A tryptophan on a strand of the bacterial ribosomal silencing factor RsfS marked the site studied here, a surface that combined aromatic and aliphatic side chains with acidic ones. The binder was a 125-residue nanobody. Nothing was tested at the bench: all structures and all effects on binding were predicted by a model.

Target sequence: MEGAILARRIVDLLADRQAEDILLLDIGKVTLFADYFVIASAETTRQMRALCDALDSELAKDGITPYGREGEPDSGWILLDLGDVIVHIFAPDERNFYDLEGLYRAATPVVRIQ

Starting nanobody: QVQLQESGGGLVQAGGSLRLSCAASGRIPSNFFMGWFRKAPGKEREFVAAIKLSIGKIYYADSVKGRFAFSRDNAKNTVYLQMNSLKPEDTAVYYCVAMTLMGALFGNAGGEAYWGQGTQVTVSS

Residues are numbered sequentially along each chain, not by an antibody scheme. In each trial, a script made swaps in the parent, the best nanobody so far.

## Trial 1: binder F33 and I55

F33->T + I55->V shrank residues that rested against the target's own F33 and its Y67, respectively. The predicted verdict for binding was little change, and the parent was kept. Both smaller side chains still reached their partners, suggesting that the extra bulk was dispensable.

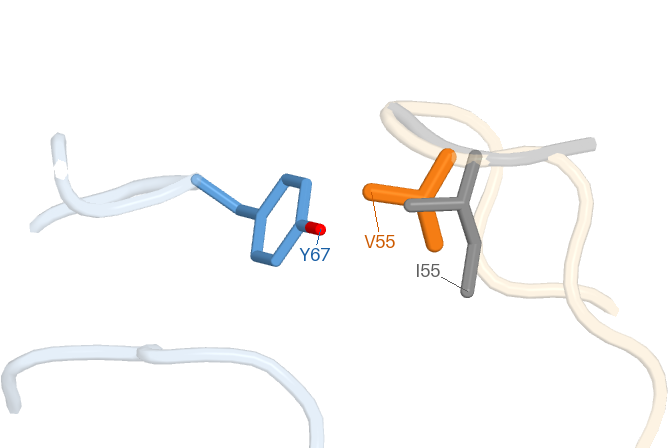
I55->V beside target Y67, with the old side chain gray, the new one orange and target residues blue. In every panel, a dashed line is a polar contact in that particular model; only those that persist from model to model count as bonds in the text.

## Trial 2: binder T100

T100->W replaced a CDR3 threonine that touched and hydrogen-bonded to target E70. Engineered into the parent, it greatly loosened predicted binding and was dropped. The model could not place this variant reliably, so crowding by the large indole remained only a guess.

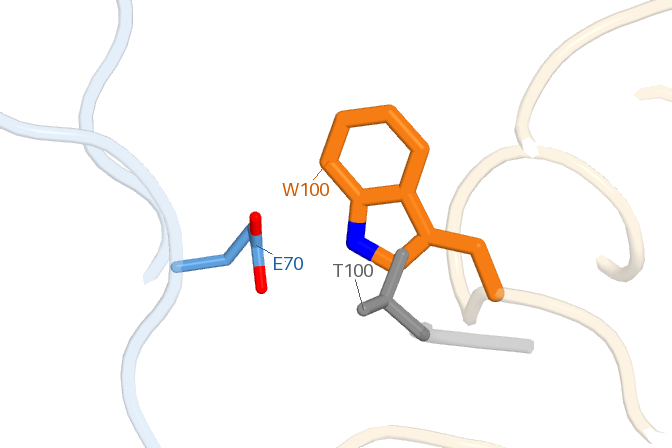
T100->W beside target E70.

## Trial 3: binder L101 and F106

L101->G + F106->L altered two CDR3 residues. L101 lay against target L79, D81 and I86, and F106 against target L100 and L103. Relative to the parent, the pair was predicted to bind worse. Glycine kept only a backbone hydrogen bond to target E70, while leucine moved to target W77 and Y98. Lost hydrophobic packing at either position could have been responsible.

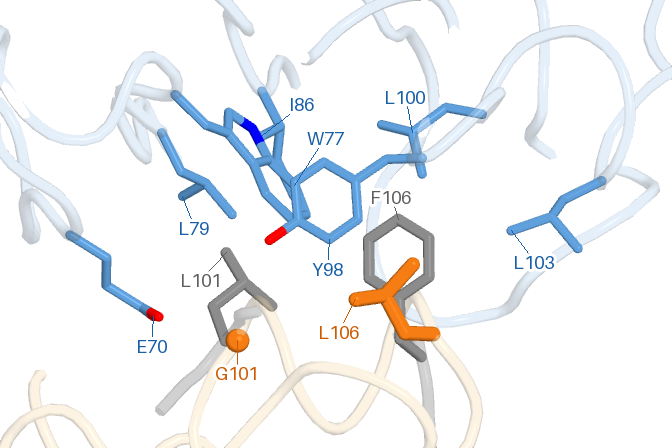
L101->G + F106->L among target E70, W77, L79, I86, Y98, L100 and L103.

## Trial 4: binder L105

L105->F changed a leucine that contacted target F33 and F37 and made a backbone hydrogen bond to target Y104. Once it was introduced, the nanobody became a tighter binder in the model, and the new parent. The ring settled among target F37, W77, H88, L100 and Y104, probably filling this largely aromatic patch better than leucine had.

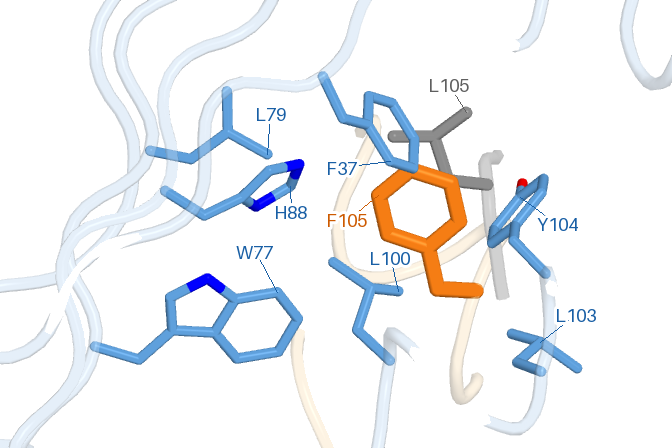
L105->F among target F37, W77, H88, L100 and Y104.

## Trial 5: binder K52 and M102

K52->R + M102->K replaced a CDR2 lysine salt-bridged to target D81 and a methionine lying along target E70, G71 and W77 to L79. The modelled interface was plausibly more stable, and both swaps were carried forward. Arginine kept the salt bridge and added hydrogen bonds to the target backbone at F33 and G83. Lysine retained much of the methionine's packing and bonded to the backbone of target W77. These added bonds may have helped, but neither swap was tested alone.

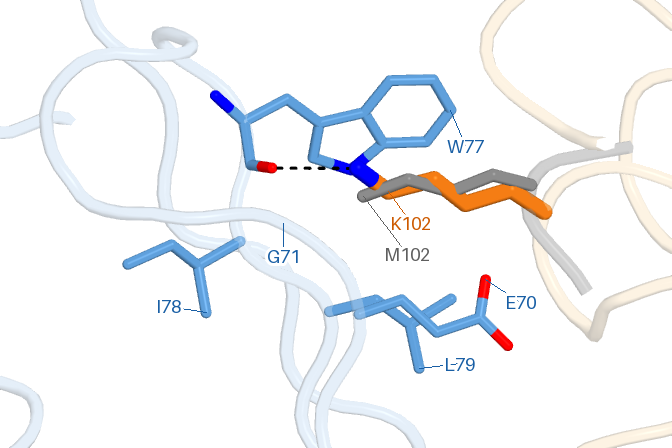
M102->K beside target E70, G71, W77, I78 and L79.

## Trial 6: binder Y59 and L101

Y59->W + L101->N changed a tyrosine that covered target L32 and F33, bonding to the latter's backbone, and the leucine over target L79 and D81. The computed verdict was severe impairment, and the parent stood. Tryptophan bonded to the backbone of target L32 instead, and asparagine to target E70 and D81. The new bonds apparently failed to offset an altered ring fit or the cost of burying an amide.

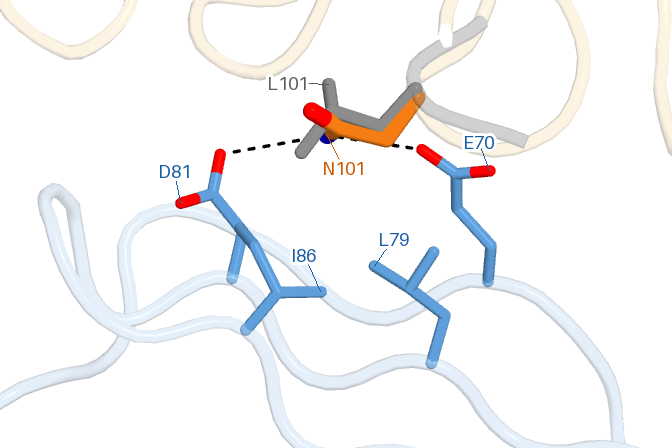
L101->N beside target E70, L79, D81 and I86.

## Trial 7: binder Y59

Y59->I removed the same ring from target L32 and F33. Built into the parent, it loosened predicted binding and was not kept. Isoleucine touched both residues but could not hydrogen-bond to the target backbone, which suggested that hydrophobic contact alone fell short here.

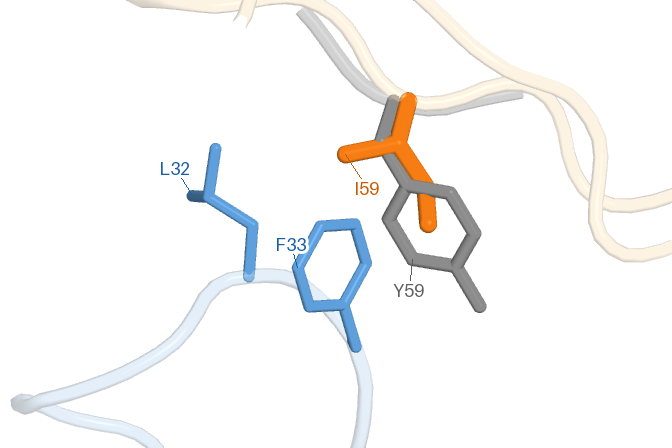
Y59->I beside target L32 and F33.

## Trial 8: binder K102

K102->Y replaced the lysine that ran along target E70, W77 and L79. Relative to the parent, it was expected to bind far worse and was discarded. Tyrosine kept those partners and added a bond to the backbone of target E70, so the contacts did not explain the loss. Removing a positive charge near that glutamate was one possible cause.

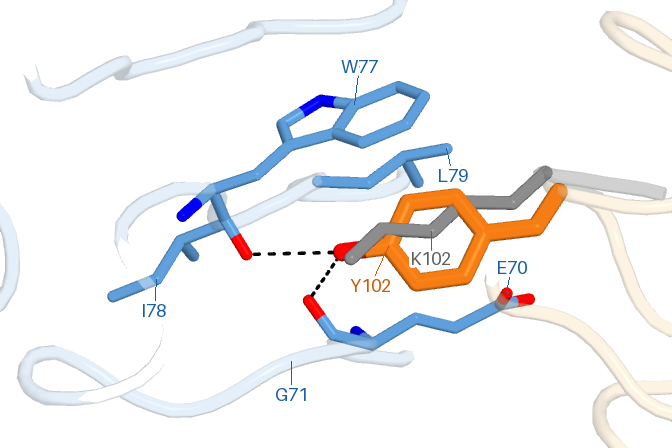
K102->Y beside target E70, G71, W77, I78 and L79.

## Trial 9: binder Y59

Y59->V put a small branched residue in place of the tyrosine on target L32 and F33. With it, the nanobody became a weaker binder in the model, and the parent was retained. Packing survived but the bond to the target backbone did not, as with isoleucine. A new salt bridge from binder K57 to target D84 apparently did not compensate.

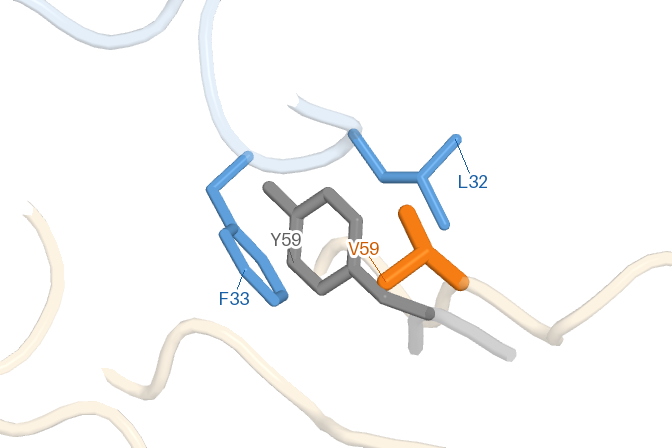
Y59->V beside target L32 and F33.

## Trial 10: binder R52 and F105

R52->N + F105->Y changed the arginine linking target D81, F33 and G83, and the phenylalanine that now lay against target F33, A34, F37 and I86. The predicted interface was much less stable, and neither swap was kept. Asparagine only grazed target Y67 and D81, while tyrosine sat among target F37, W77, H88 and L100. The lost salt bridge and hydrogen bonds were a likely cost, although burying a hydroxyl may also have contributed.

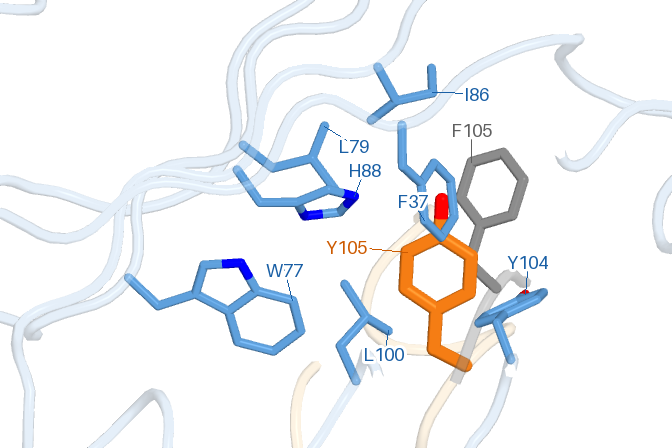
F105->Y among target F37, W77, I86, H88 and L100.

## Trial 11: binder F105 and F106

F105->K + F106->L replaced adjacent rings, the first on target F33, A34, F37 and I86, the second now on target F37, W77, H88, L100, L103 and Y104. The model's verdict was a large impairment, leaving the parent in place. Lysine merely brushed target L103 and Y104, and leucine target L100 and L103. The hydrophobic patch, which offered little to a charge, was probably left unfilled.

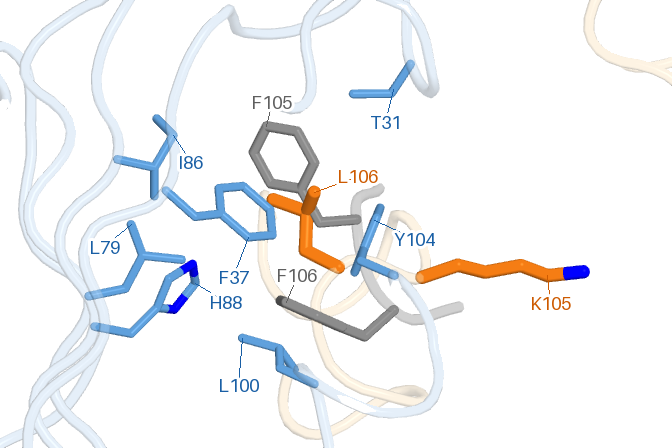
F105->K + F106->L near target F37, I86, H88, L100 and Y104.

## Trial 12: binder G110

G110->K added a side chain where glycine had scarcely reached target W77 and Y98. Engineered into the parent, it roughly preserved predicted binding and was not adopted. Lysine lay against both rings, but this contact perhaps only repaid the cost of ordering a flexible chain.

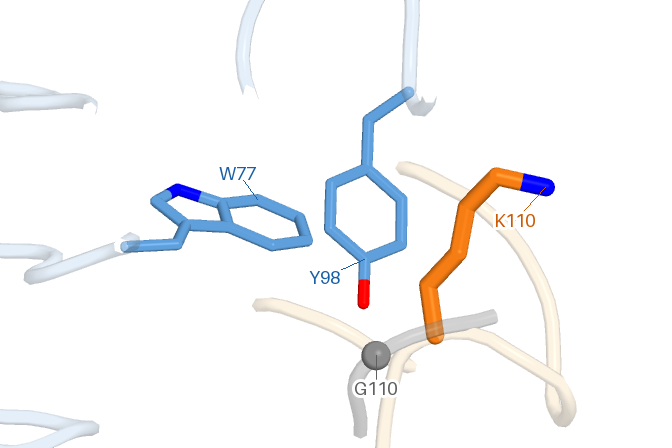
G110->K beside target W77 and Y98.

## Trial 13: binder K102

K102->H exchanged the lysine that spanned target E70, W77 and L79 and bonded to the W77 backbone. The variant probably bound worse than the parent, according to the model, and was set aside. Histidine kept the packing and hydrogen-bonded to target E70, but lost the bond to W77. As with tyrosine, a largely neutral ring seemed a poor substitute for a flexible cation.

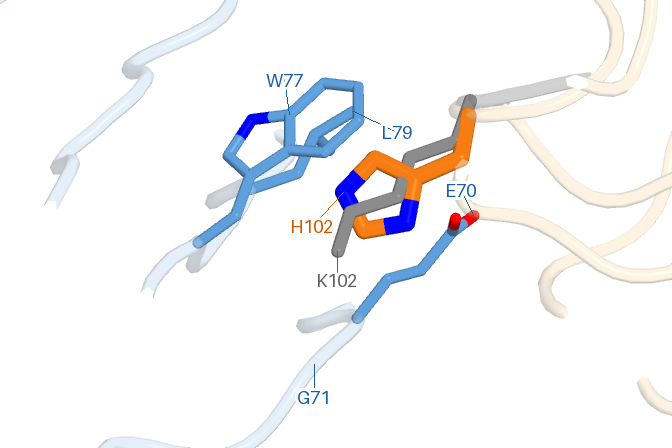
K102->H beside target E70, G71, W77 and L79.

## Trial 14: binder L101 and F106

L101->T + F106->I replaced the leucine on target L79 and D81 and the ring set among target F37, W77, H88, L100, L103 and Y104. Once both were introduced, the nanobody became a tighter predicted binder and took over as parent. Threonine still touched target L79 and added a hydrogen bond to target E70, while isoleucine held target W77, L100 and L103. Threonine's methyl and hydroxyl plausibly suited this boundary between nonpolar and acidic surface.

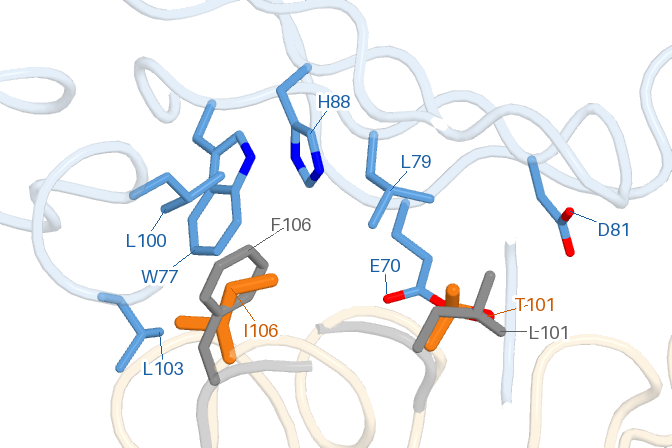
L101->T + F106->I among target E70, W77, L79, D81, H88, L100 and L103.

## Trial 15: binder I106 and A113

I106->F + A113->Q restored the ring where isoleucine met target W77, L100 and L103, and changed an alanine with no lasting target contact. The modelled interface was about as stable as before, so the parent stayed. Phenylalanine regained target F37, H88 and Y104, and glutamine found no steady partner. Unless glutamine masked a difference, this pointed to T101 as the source of the preceding gain.

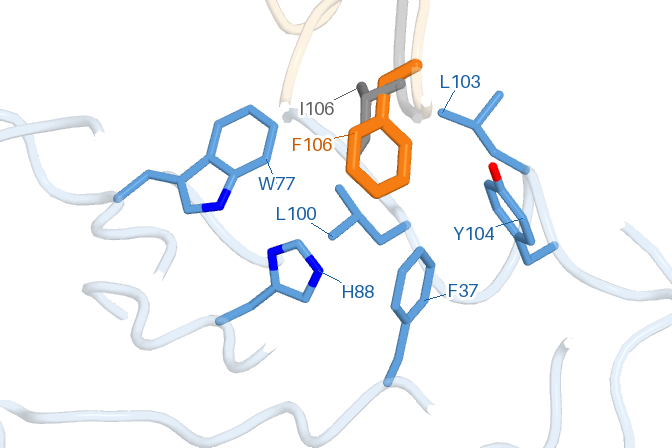
I106->F among target F37, W77, H88, L100, L103 and Y104.

## Trial 16: binder T100 and T101

T100->L + T101->Y enlarged one threonine that by now only skimmed target E70 and another that bonded to it and touched target L79. The predicted verdict was severe impairment, and the pair was rejected. Leucine made little contact, while tyrosine reached target D81 but gave up the side-chain bond to E70. Bulk in this stretch of CDR3 may have disturbed the loop's fit, consistent with trial 2.

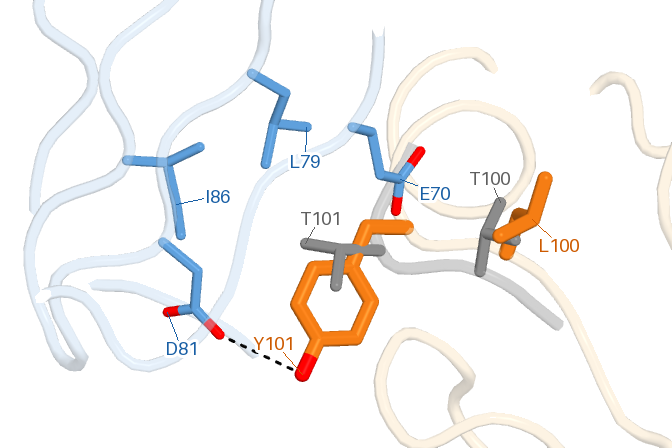
T100->L + T101->Y beside target E70, L79, D81 and I86.

## The final design and the site's preferences

The best design came from trial 14. It carried K52->R + L101->T + M102->K + L105->F + F106->I and was predicted to bind far better than the start, with a confidently modelled interface.

Final nanobody: QVQLQESGGGLVQAGGSLRLSCAASGRIPSNFFMGWFRKAPGKEREFVAAIRLSIGKIYYADSVKGRFAFSRDNAKNTVYLQMNSLKPEDTAVYYCVAMTTKGAFIGNAGGEAYWGQGTQVTVSS

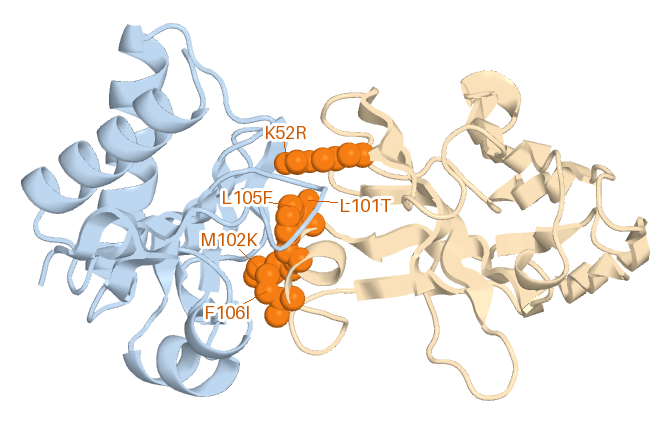
The final complex, with the target pale blue, the binder pale orange and side chains that differ from the start as orange spheres.

The predictions favored a CDR3 whose backbone at 101 and 102 bonded to target E70, with a small hydroxyl-bearing residue at 101 and a flexible cation at 102. They favored phenylalanine at 105 against target F37, and either isoleucine or phenylalanine at 106 against target W77 and L100. In CDR2, the preferred designs had arginine at 52, pairing with target D81, and tyrosine at 59, both covering target L32 and F33 and bonding to the backbone there.

The predictions disfavored tryptophan at binder position 100, rings in place of K102 and branched aliphatic residues at 59. On the less direct evidence of paired swaps, they also argued against glycine, asparagine or tyrosine at 101, losing the charge at 52 and placing one at 105. Extra contacts alone did not ensure better predicted binding.